Client: A lone phenylalanine sits on a strand at this site, which also takes in an arginine-rich helix. The target is a toxin from Eggerthellaceae, possibly just one domain, and the binder is a nanobody, numbered sequentially.

Target sequence: MDRVEVNPRIARRHPEIRADDVLHAWRNAIMLVERSADEAPDSLLVAVGFDSRGRLLEMVAVSTGIDSVHVFHAMTPPSKKTMKEMRWVR

Starting nanobody: QVQLQESGGGLVQPGGSLRLSCAASGSISSALNLGWYRQAPGKQRELVAAIFSGDYTLYADSVKGRFTISRDNAKNTVYLQMNSLKPEDTAVYYCTAYLEEDLSYYWGQGTQVTVSS

Computed backbone of the complex, before any changes:
């Protein structure tokens, strides 16, 4: 993924999460899944990764081109839904 | 659970305008992402426009300056104003919502837009 744009709203909603934190976590994601439903014409990208301060971030993005994304949501810790989707170990 | 229903599509000549509406069966005020996608025959679906919380907007390069996304939270409705329409804008247009309260992605059934002489 060559280009990652971080929505500035993330830092306003979550002042503890800066754009640099999101970029680091995205670049080093430990899980990346497409969140799609049967009715959805396209999918969202959901990623989980550690930022440089050791926090586990959940991030959600839309694809904006072949090698580009716009991250519009981030949170720490990840939601229960996201952890459940990524977990396959009892 | 939210249902989305698009309307406002139709047949229009090049250079014309259409306004698409997307009515939601529930509140969209908590949406992290409201968007419009389109799919032309034989092509992959593509993002056309999105509006995020805080009214940040994003447009595909092919529609910048011609299309405008907007929302009316009181009416639970998302709009796409399409001006200066071109034949390459012909597609089924889908409304989408990603809601914060359930972290779920919703899609409408689509509305056909046809731009032809």

Consultant: The structures and binding effects are all model predictions, so experiments could tell a different story. Each mutant is built on the best design so far, the incumbent, and compared with it.

Client: The starting nanobody has no reliable pose, so its CDR2 residue Gly54 has no assignable contacts. Gain, loss or no change from tyrosine in place of Gly54?

Consultant: A large predicted gain, making this the incumbent. The ring lies against the target's helical Arg9, Arg12 and Arg13, probably giving their long side chains a surface that glycine cannot.

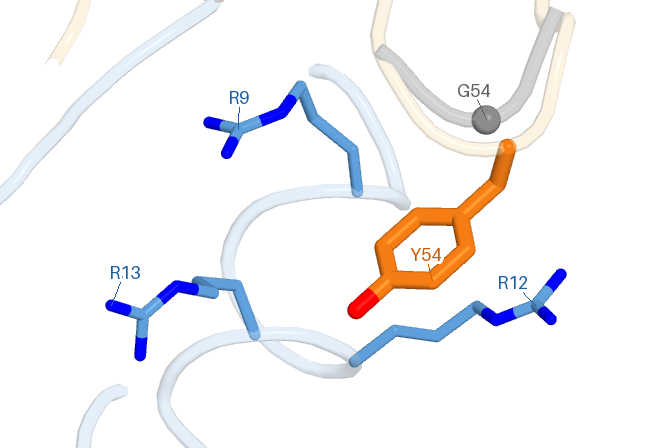
Tyrosine in place of Gly54 beside target Arg9, Arg12 and Arg13, with old side chains gray, new ones orange and target residues blue. Throughout, dashed lines are the polar contacts of just the one model drawn; the text follows the consensus of the predictions, so the two can differ.

Client: In CDR1, Leu32 touches the target's Phe72 and His73. Is tyrosine in place of Leu32 an improvement or a regression?

Consultant: A large predicted regression. Tyrosine keeps those partners, and binder Leu103 picks up target Lys81, so the contacts don't explain it. The ring may be too bulky.

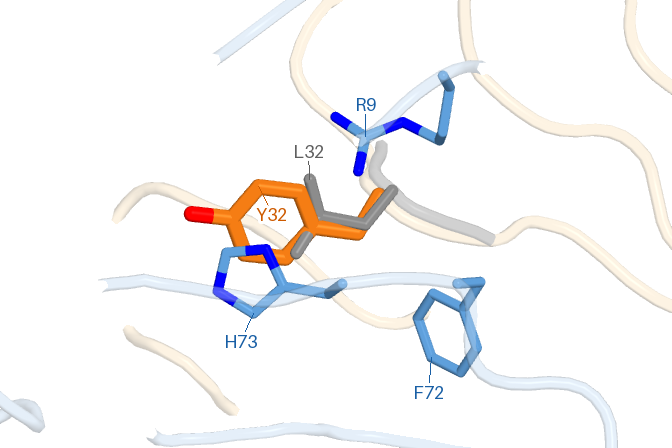
Tyrosine in place of Leu32, with target Arg9, Phe72 and His73.

Client: Proline in place of Phe52, which rests on the target's Asn7, His70 and Phe72: good idea or bad idea?

Consultant: Bad idea; predicted binding drops sharply, and no dependable pose remains. Proline removes the aromatic ring and may also distort CDR2.

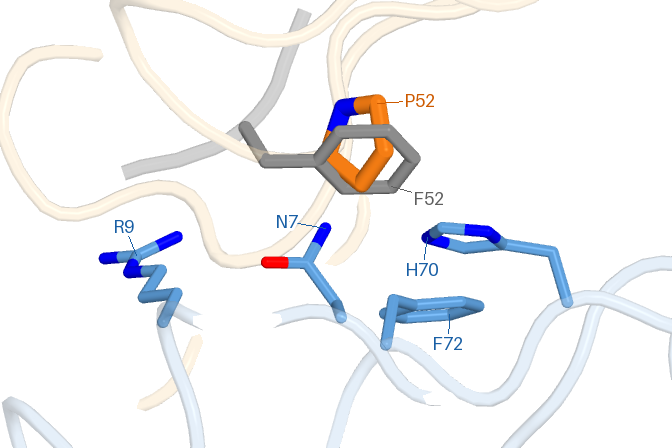
Proline in place of Phe52, with target Asn7, Arg9, His70 and Phe72.

Client: Our Tyr56 lies against the target's Pro8, Arg9 and Arg12. Gain, loss or no change from alanine in its place?

Consultant: A large predicted loss, with the pose becoming uncertain. A methyl group presumably cannot cover the helix as the ring does.

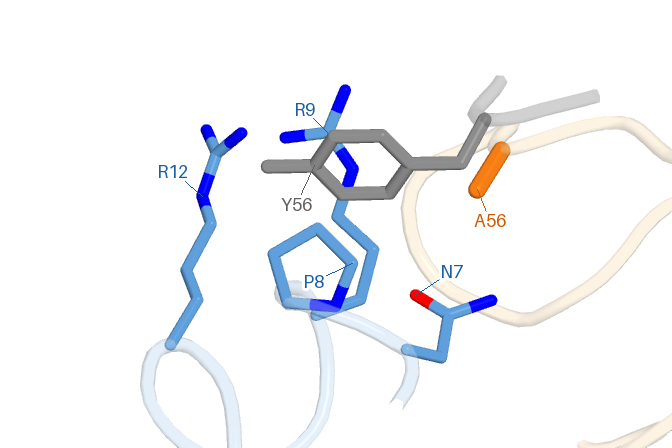
Alanine in place of Tyr56, with target Asn7, Pro8, Arg9 and Arg12.

Client: Take asparagine in place of that same Tyr56, with arginine in place of Tyr98. This CDR3 tyrosine hydrogen-bonds to target Arg35 and packs against it, Leu44, Val60 and Phe72. Improvement or regression?

Consultant: A large computed regression, without a credible pose. Arginine brings positive charge to a greasy patch beside Arg35, but both rings go at once, so the blame can't be divided.

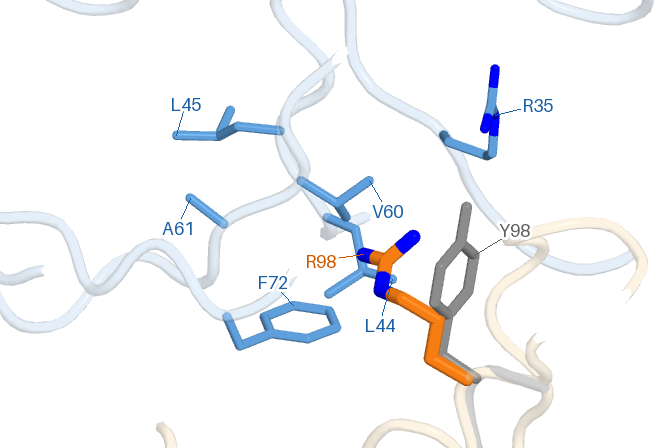
Arginine in place of Tyr98, laid onto the earlier pose, with target Arg35, Leu44, Val60 and Phe72.

Client: What about just tryptophan in place of Tyr98, facing that same patch? Good idea or bad?

Consultant: Bad; modelled binding falls steeply and the nanobody finds no settled position. Aromaticity alone seems insufficient, so tyrosine's size and hydroxyl may both matter.

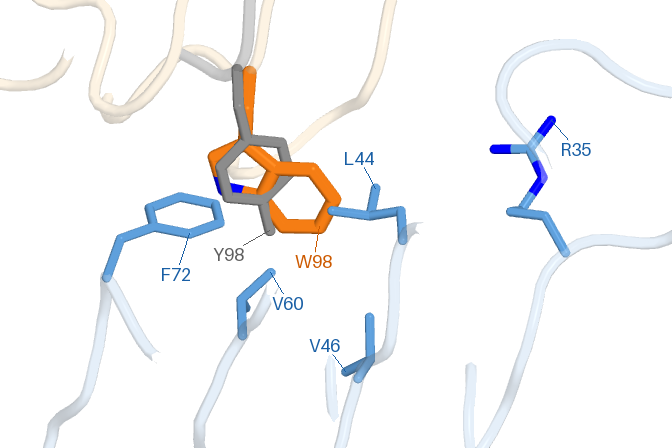
Tryptophan in place of Tyr98, with target Arg35, Leu44, Val60 and Phe72.

Client: Our Glu100 forms a salt bridge with target Arg13. Gain, loss or no change from leucine in its place?

Consultant: A large predicted loss, leaving no trustworthy pose. A hydrophobic side chain may be poorly suited to this charged spot.

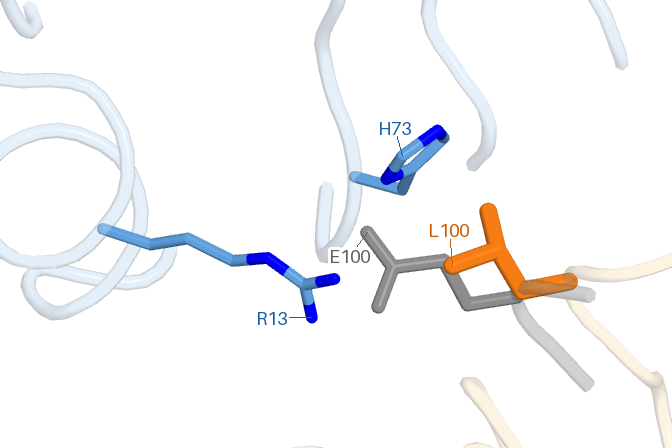
Leucine in place of Glu100, with target Arg13 and His73.

Client: Our Ser53 touches and hydrogen-bonds to target Arg9, while our Tyr105 rests on target Leu44. Is isoleucine in place of Ser53, with arginine in place of Tyr105, an improvement or a regression?

Consultant: A predicted regression, in a different pose. Ile53 only grazes the target's Leu44 and Phe72, while Arg105 forms a salt bridge with its Asp42. That bridge apparently fails to repay the lost contacts, though neither replacement is isolated.

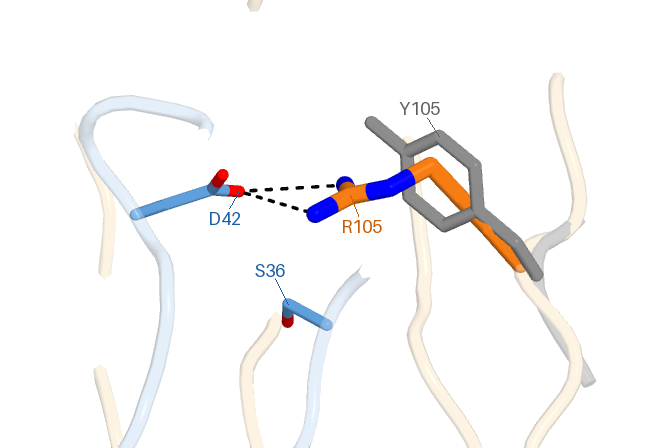
Arginine in place of Tyr105 near target Ser36 and Asp42, with the old binder laid onto the new pose.

Client: Threonine in place of Ser53, Arg9's partner, plus glutamine in place of Glu100, Arg13's partner: good idea or bad?

Consultant: Neither, really. Predicted binding holds about steady, and the incumbent stays. Thr53 keeps the hydrogen bond, while Gln100 makes no lasting target contact. Unless the replacements offset each other, position 100 may need polarity more than the salt bridge.

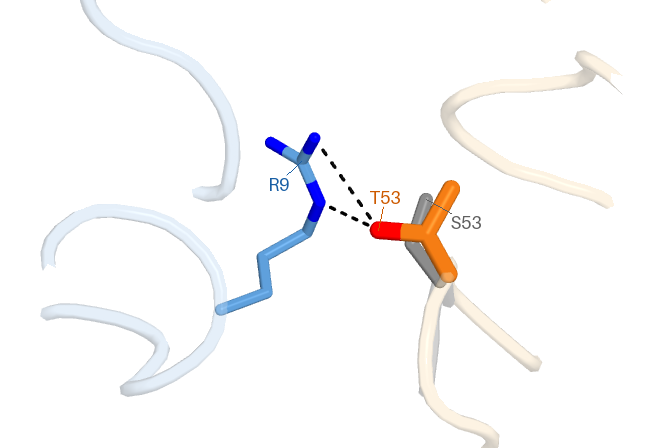
Threonine in place of Ser53, with target Arg9.

Client: Our Ser104 hydrogen-bonds to target Lys81. Gain, loss or no change from phenylalanine in its place?

Consultant: Essentially no predicted change, so serine stays. The ring merely brushes Lys81, suggesting that the hydrogen bond contributes little.

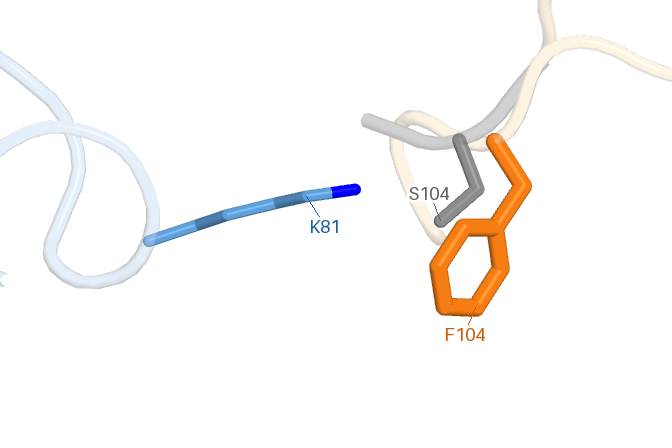
Phenylalanine in place of Ser104, with target Lys81.

Client: Is leucine in place of Tyr105, which lies on target Leu44, an improvement or a regression?

Consultant: A predicted improvement, and the new incumbent. Leu105 still meets Leu44, so the contacts offer no clear explanation. A smaller aliphatic side chain may fit more comfortably.

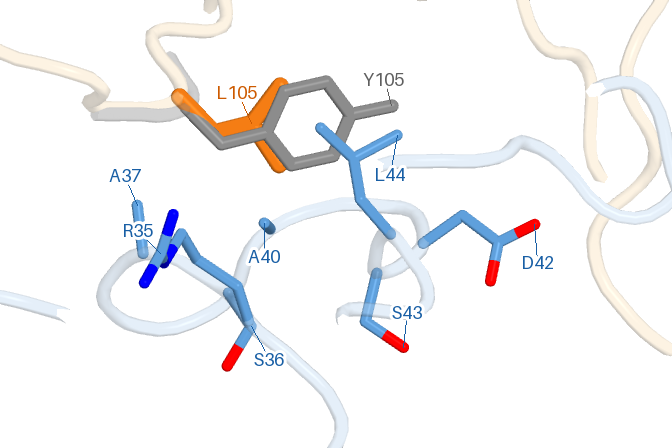
Leucine in place of Tyr105, with target residues including Arg35, Asp42, Ser43 and Leu44.

Client: Our Tyr56 now covers the target's Pro8 and Arg9. Threonine in its place: good idea or bad?

Consultant: Bad; expected affinity drops. Threonine hydrogen-bonds to target Asn7 but gives up the helix packing, which is probably worth more.

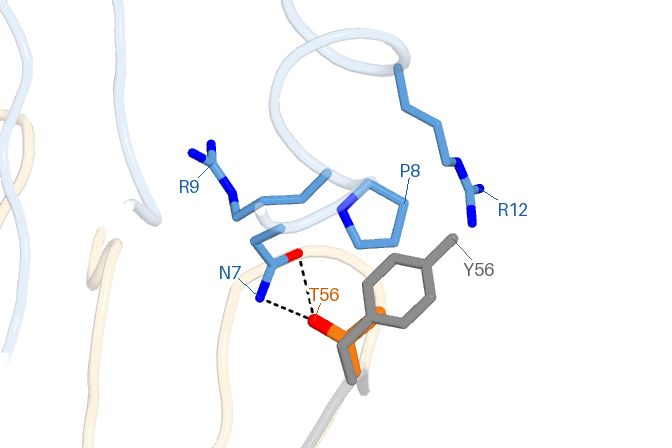
Threonine in place of Tyr56, with target Asn7, Pro8, Arg9 and Arg12.

Client: Our Phe52 currently touches the target's Asn7, Arg9, His70 and Phe72. Gain, loss or no change from leucine in its place?

Consultant: A large predicted loss, with no convincing pose. Hydrophobicity alone seems inadequate; a flat ring probably fits better against His70 and Phe72.

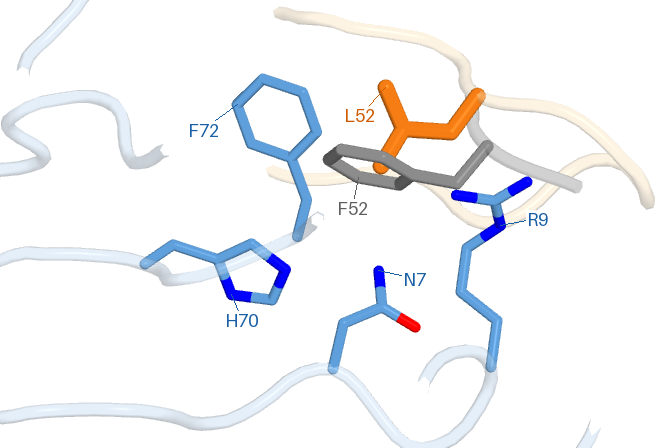
Leucine in place of Phe52, with target Asn7, Arg9, His70 and Phe72.

Client: Is valine in place of Leu32, still against the target's Phe72 and His73, an improvement or a regression?

Consultant: A computed regression. Valine touches Arg9 and Phe72 but misses His73, and binder Tyr98 stops packing against target Arg35. With tyrosine also faring poorly here, leucine's intermediate size looks well matched.

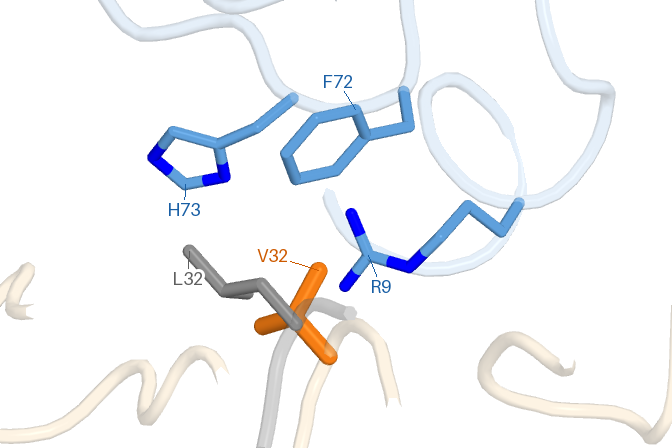
Valine in place of Leu32, with target Arg9, Phe72 and His73.

Client: Consider serine in place of Asn33, which touches target Phe72, and glutamate in place of Ser53, hydrogen-bonded to target Arg9. Good idea or bad?

Consultant: Good idea; predicted affinity rises, and both enter the incumbent. Ser33 still touches Phe72, while Glu53 lies along Arg9 and forms salt bridges with it and Arg13. Charge pairing is a plausible reason, though serine may contribute too.

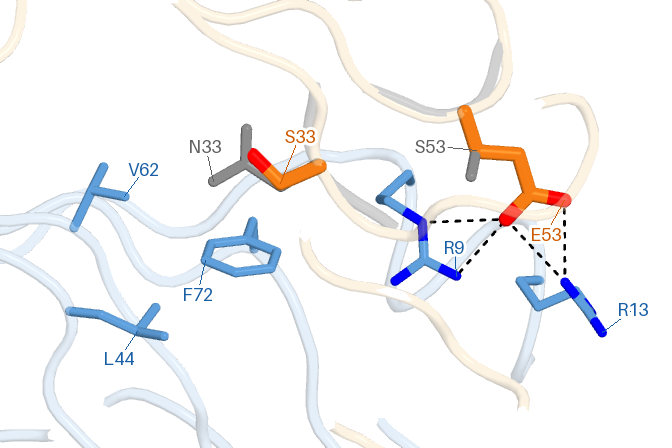
Glutamate in place of Ser53 and serine in place of Asn33, with target residues including Arg9, Arg13 and Phe72.

Client: Our Phe52 meets the target's Asn7, His70 and Phe72, and our Leu58 meets its Thr64 and His70. Gain, loss or no change from tyrosine in place of Phe52 with asparagine in place of Leu58?

Consultant: A predicted loss. Tyr52 keeps the same partners, while Asn58 retains His70 but loses Thr64. Either the reduced packing or the added hydroxyl could be responsible.

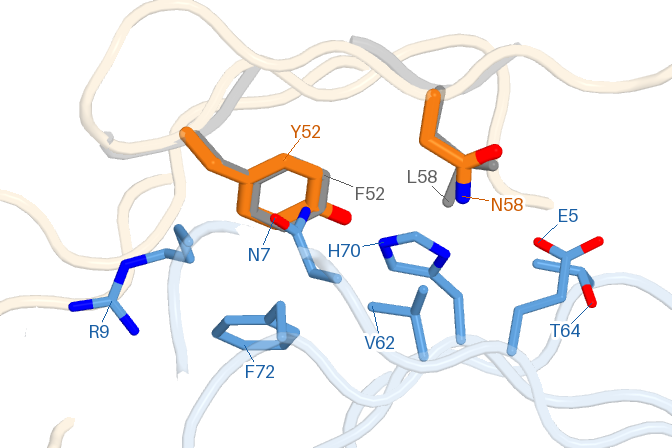
Tyrosine in place of Phe52 and asparagine in place of Leu58, with target residues including Asn7, Thr64, His70 and Phe72.

Client: Now take asparagine back in place of Ser33, with tryptophan in place of Phe52. Both old residues touch target Phe72, and Phe52 also meets Asn7 and His70. Improvement or regression?

Consultant: A large predicted regression. Asn33 keeps Phe72, while Trp52 holds His70 and Phe72 but trades Asn7 for Arg9. Crowding is possible, although the two effects can't be separated.

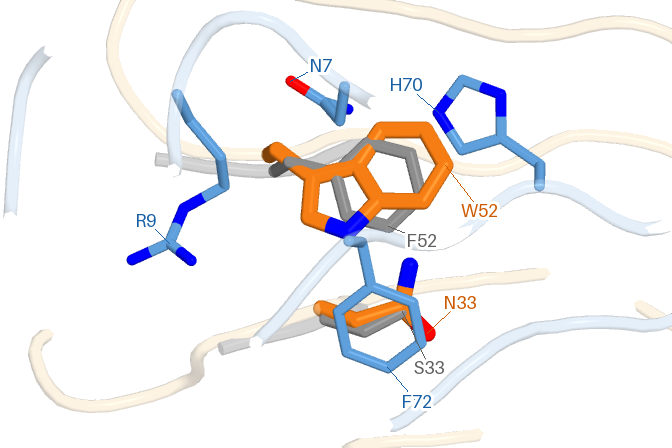
Tryptophan in place of Phe52 and asparagine in place of Ser33, with target Asn7, Arg9, His70 and Phe72.

Client: Tryptophan in place of Glu53, which pairs with the target's Arg9 and Arg13: good idea or bad?

Consultant: Bad; modelled binding drops sharply and the pose becomes unreliable. The earlier serine manages without a charge, so bulk probably adds to the cost of losing the salt bridges.

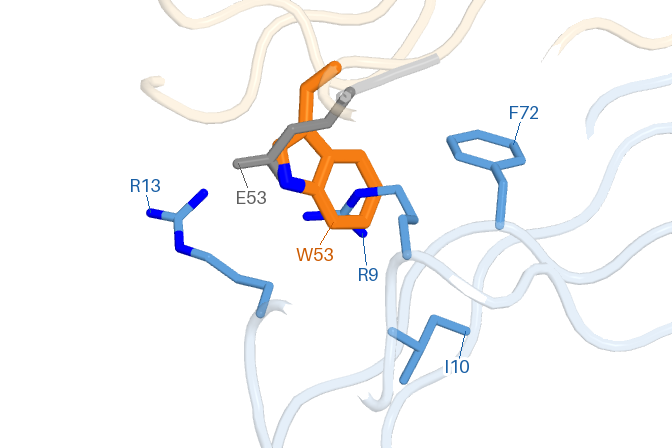
Tryptophan in place of Glu53, laid onto the earlier pose, with target Arg9, Ile10, Arg13 and Phe72.

Client: Our Tyr56 covers the target's Pro8 and Arg9 and hydrogen-bonds to Arg12. Our Tyr98 hydrogen-bonds to its Arg35 and covers Leu44, Val60 and Phe72. Gain, loss or no change from threonine in place of Tyr56 with serine in place of Tyr98?

Consultant: A large predicted loss. Thr56 hydrogen-bonds to target Asn7, and Ser98 scarcely reaches Leu44. Our Leu103 and Ser104 lose their hydrogen bonds to target Lys81, touching Val60 and Ala37 respectively instead. Threonine alone costs less in an earlier incumbent, suggesting that removing Tyr98 adds to the damage.

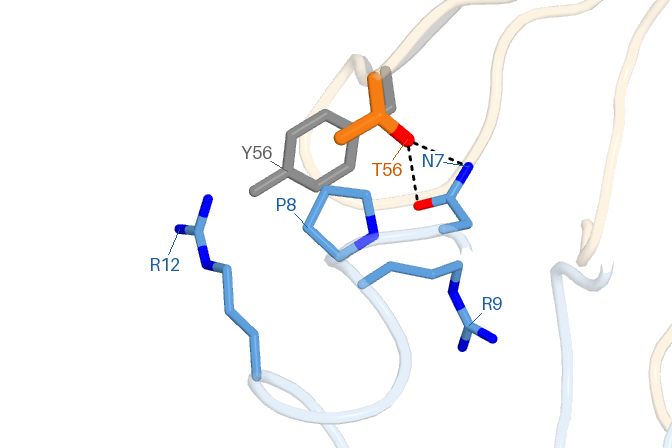
Threonine in place of Tyr56, with target Asn7, Pro8, Arg9 and Arg12.

Client: Which design comes out best overall?

Consultant: The one carrying Ser33, Glu53, Tyr54 and Leu105. It is predicted to bind far better than the start, with a confidently modelled interface.

Its sequence is: QVQLQESGGGLVQPGGSLRLSCAASGSISSALSLGWYRQAPGKQRELVAAIFEYDYTLYADSVKGRFTISRDNAKNTVYLQMNSLKPEDTAVYYCTAYLEEDLSLYWGQGTQVTVSS

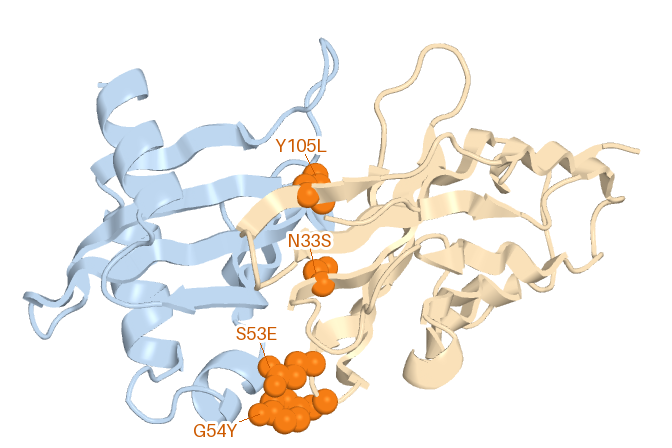
The final complex, with the target pale blue, the binder pale orange and side chains that differ from the start as orange spheres.

Client: So what does this target want from a binder?

Consultant: Along the target's helix bearing Arg9, Arg12 and Arg13, the predictions favor tyrosines at binder positions 54 and 56, glutamate at 53 (adopted together with Ser33), and a polar residue at 100. Over the target's strands, they favor closely sized side chains: the binder's Leu32 and Phe52 against Phe72, its Tyr98 spanning the hydrophobic patch and hydrogen-bonding to Arg35, its Leu105 on Leu44, and probably its Leu58 by His70. Binder position 104 looks tolerant. They disfavor removing the rings at 52, 56 or 98, oversized side chains at 32, 53 or 98, and leucine at 100.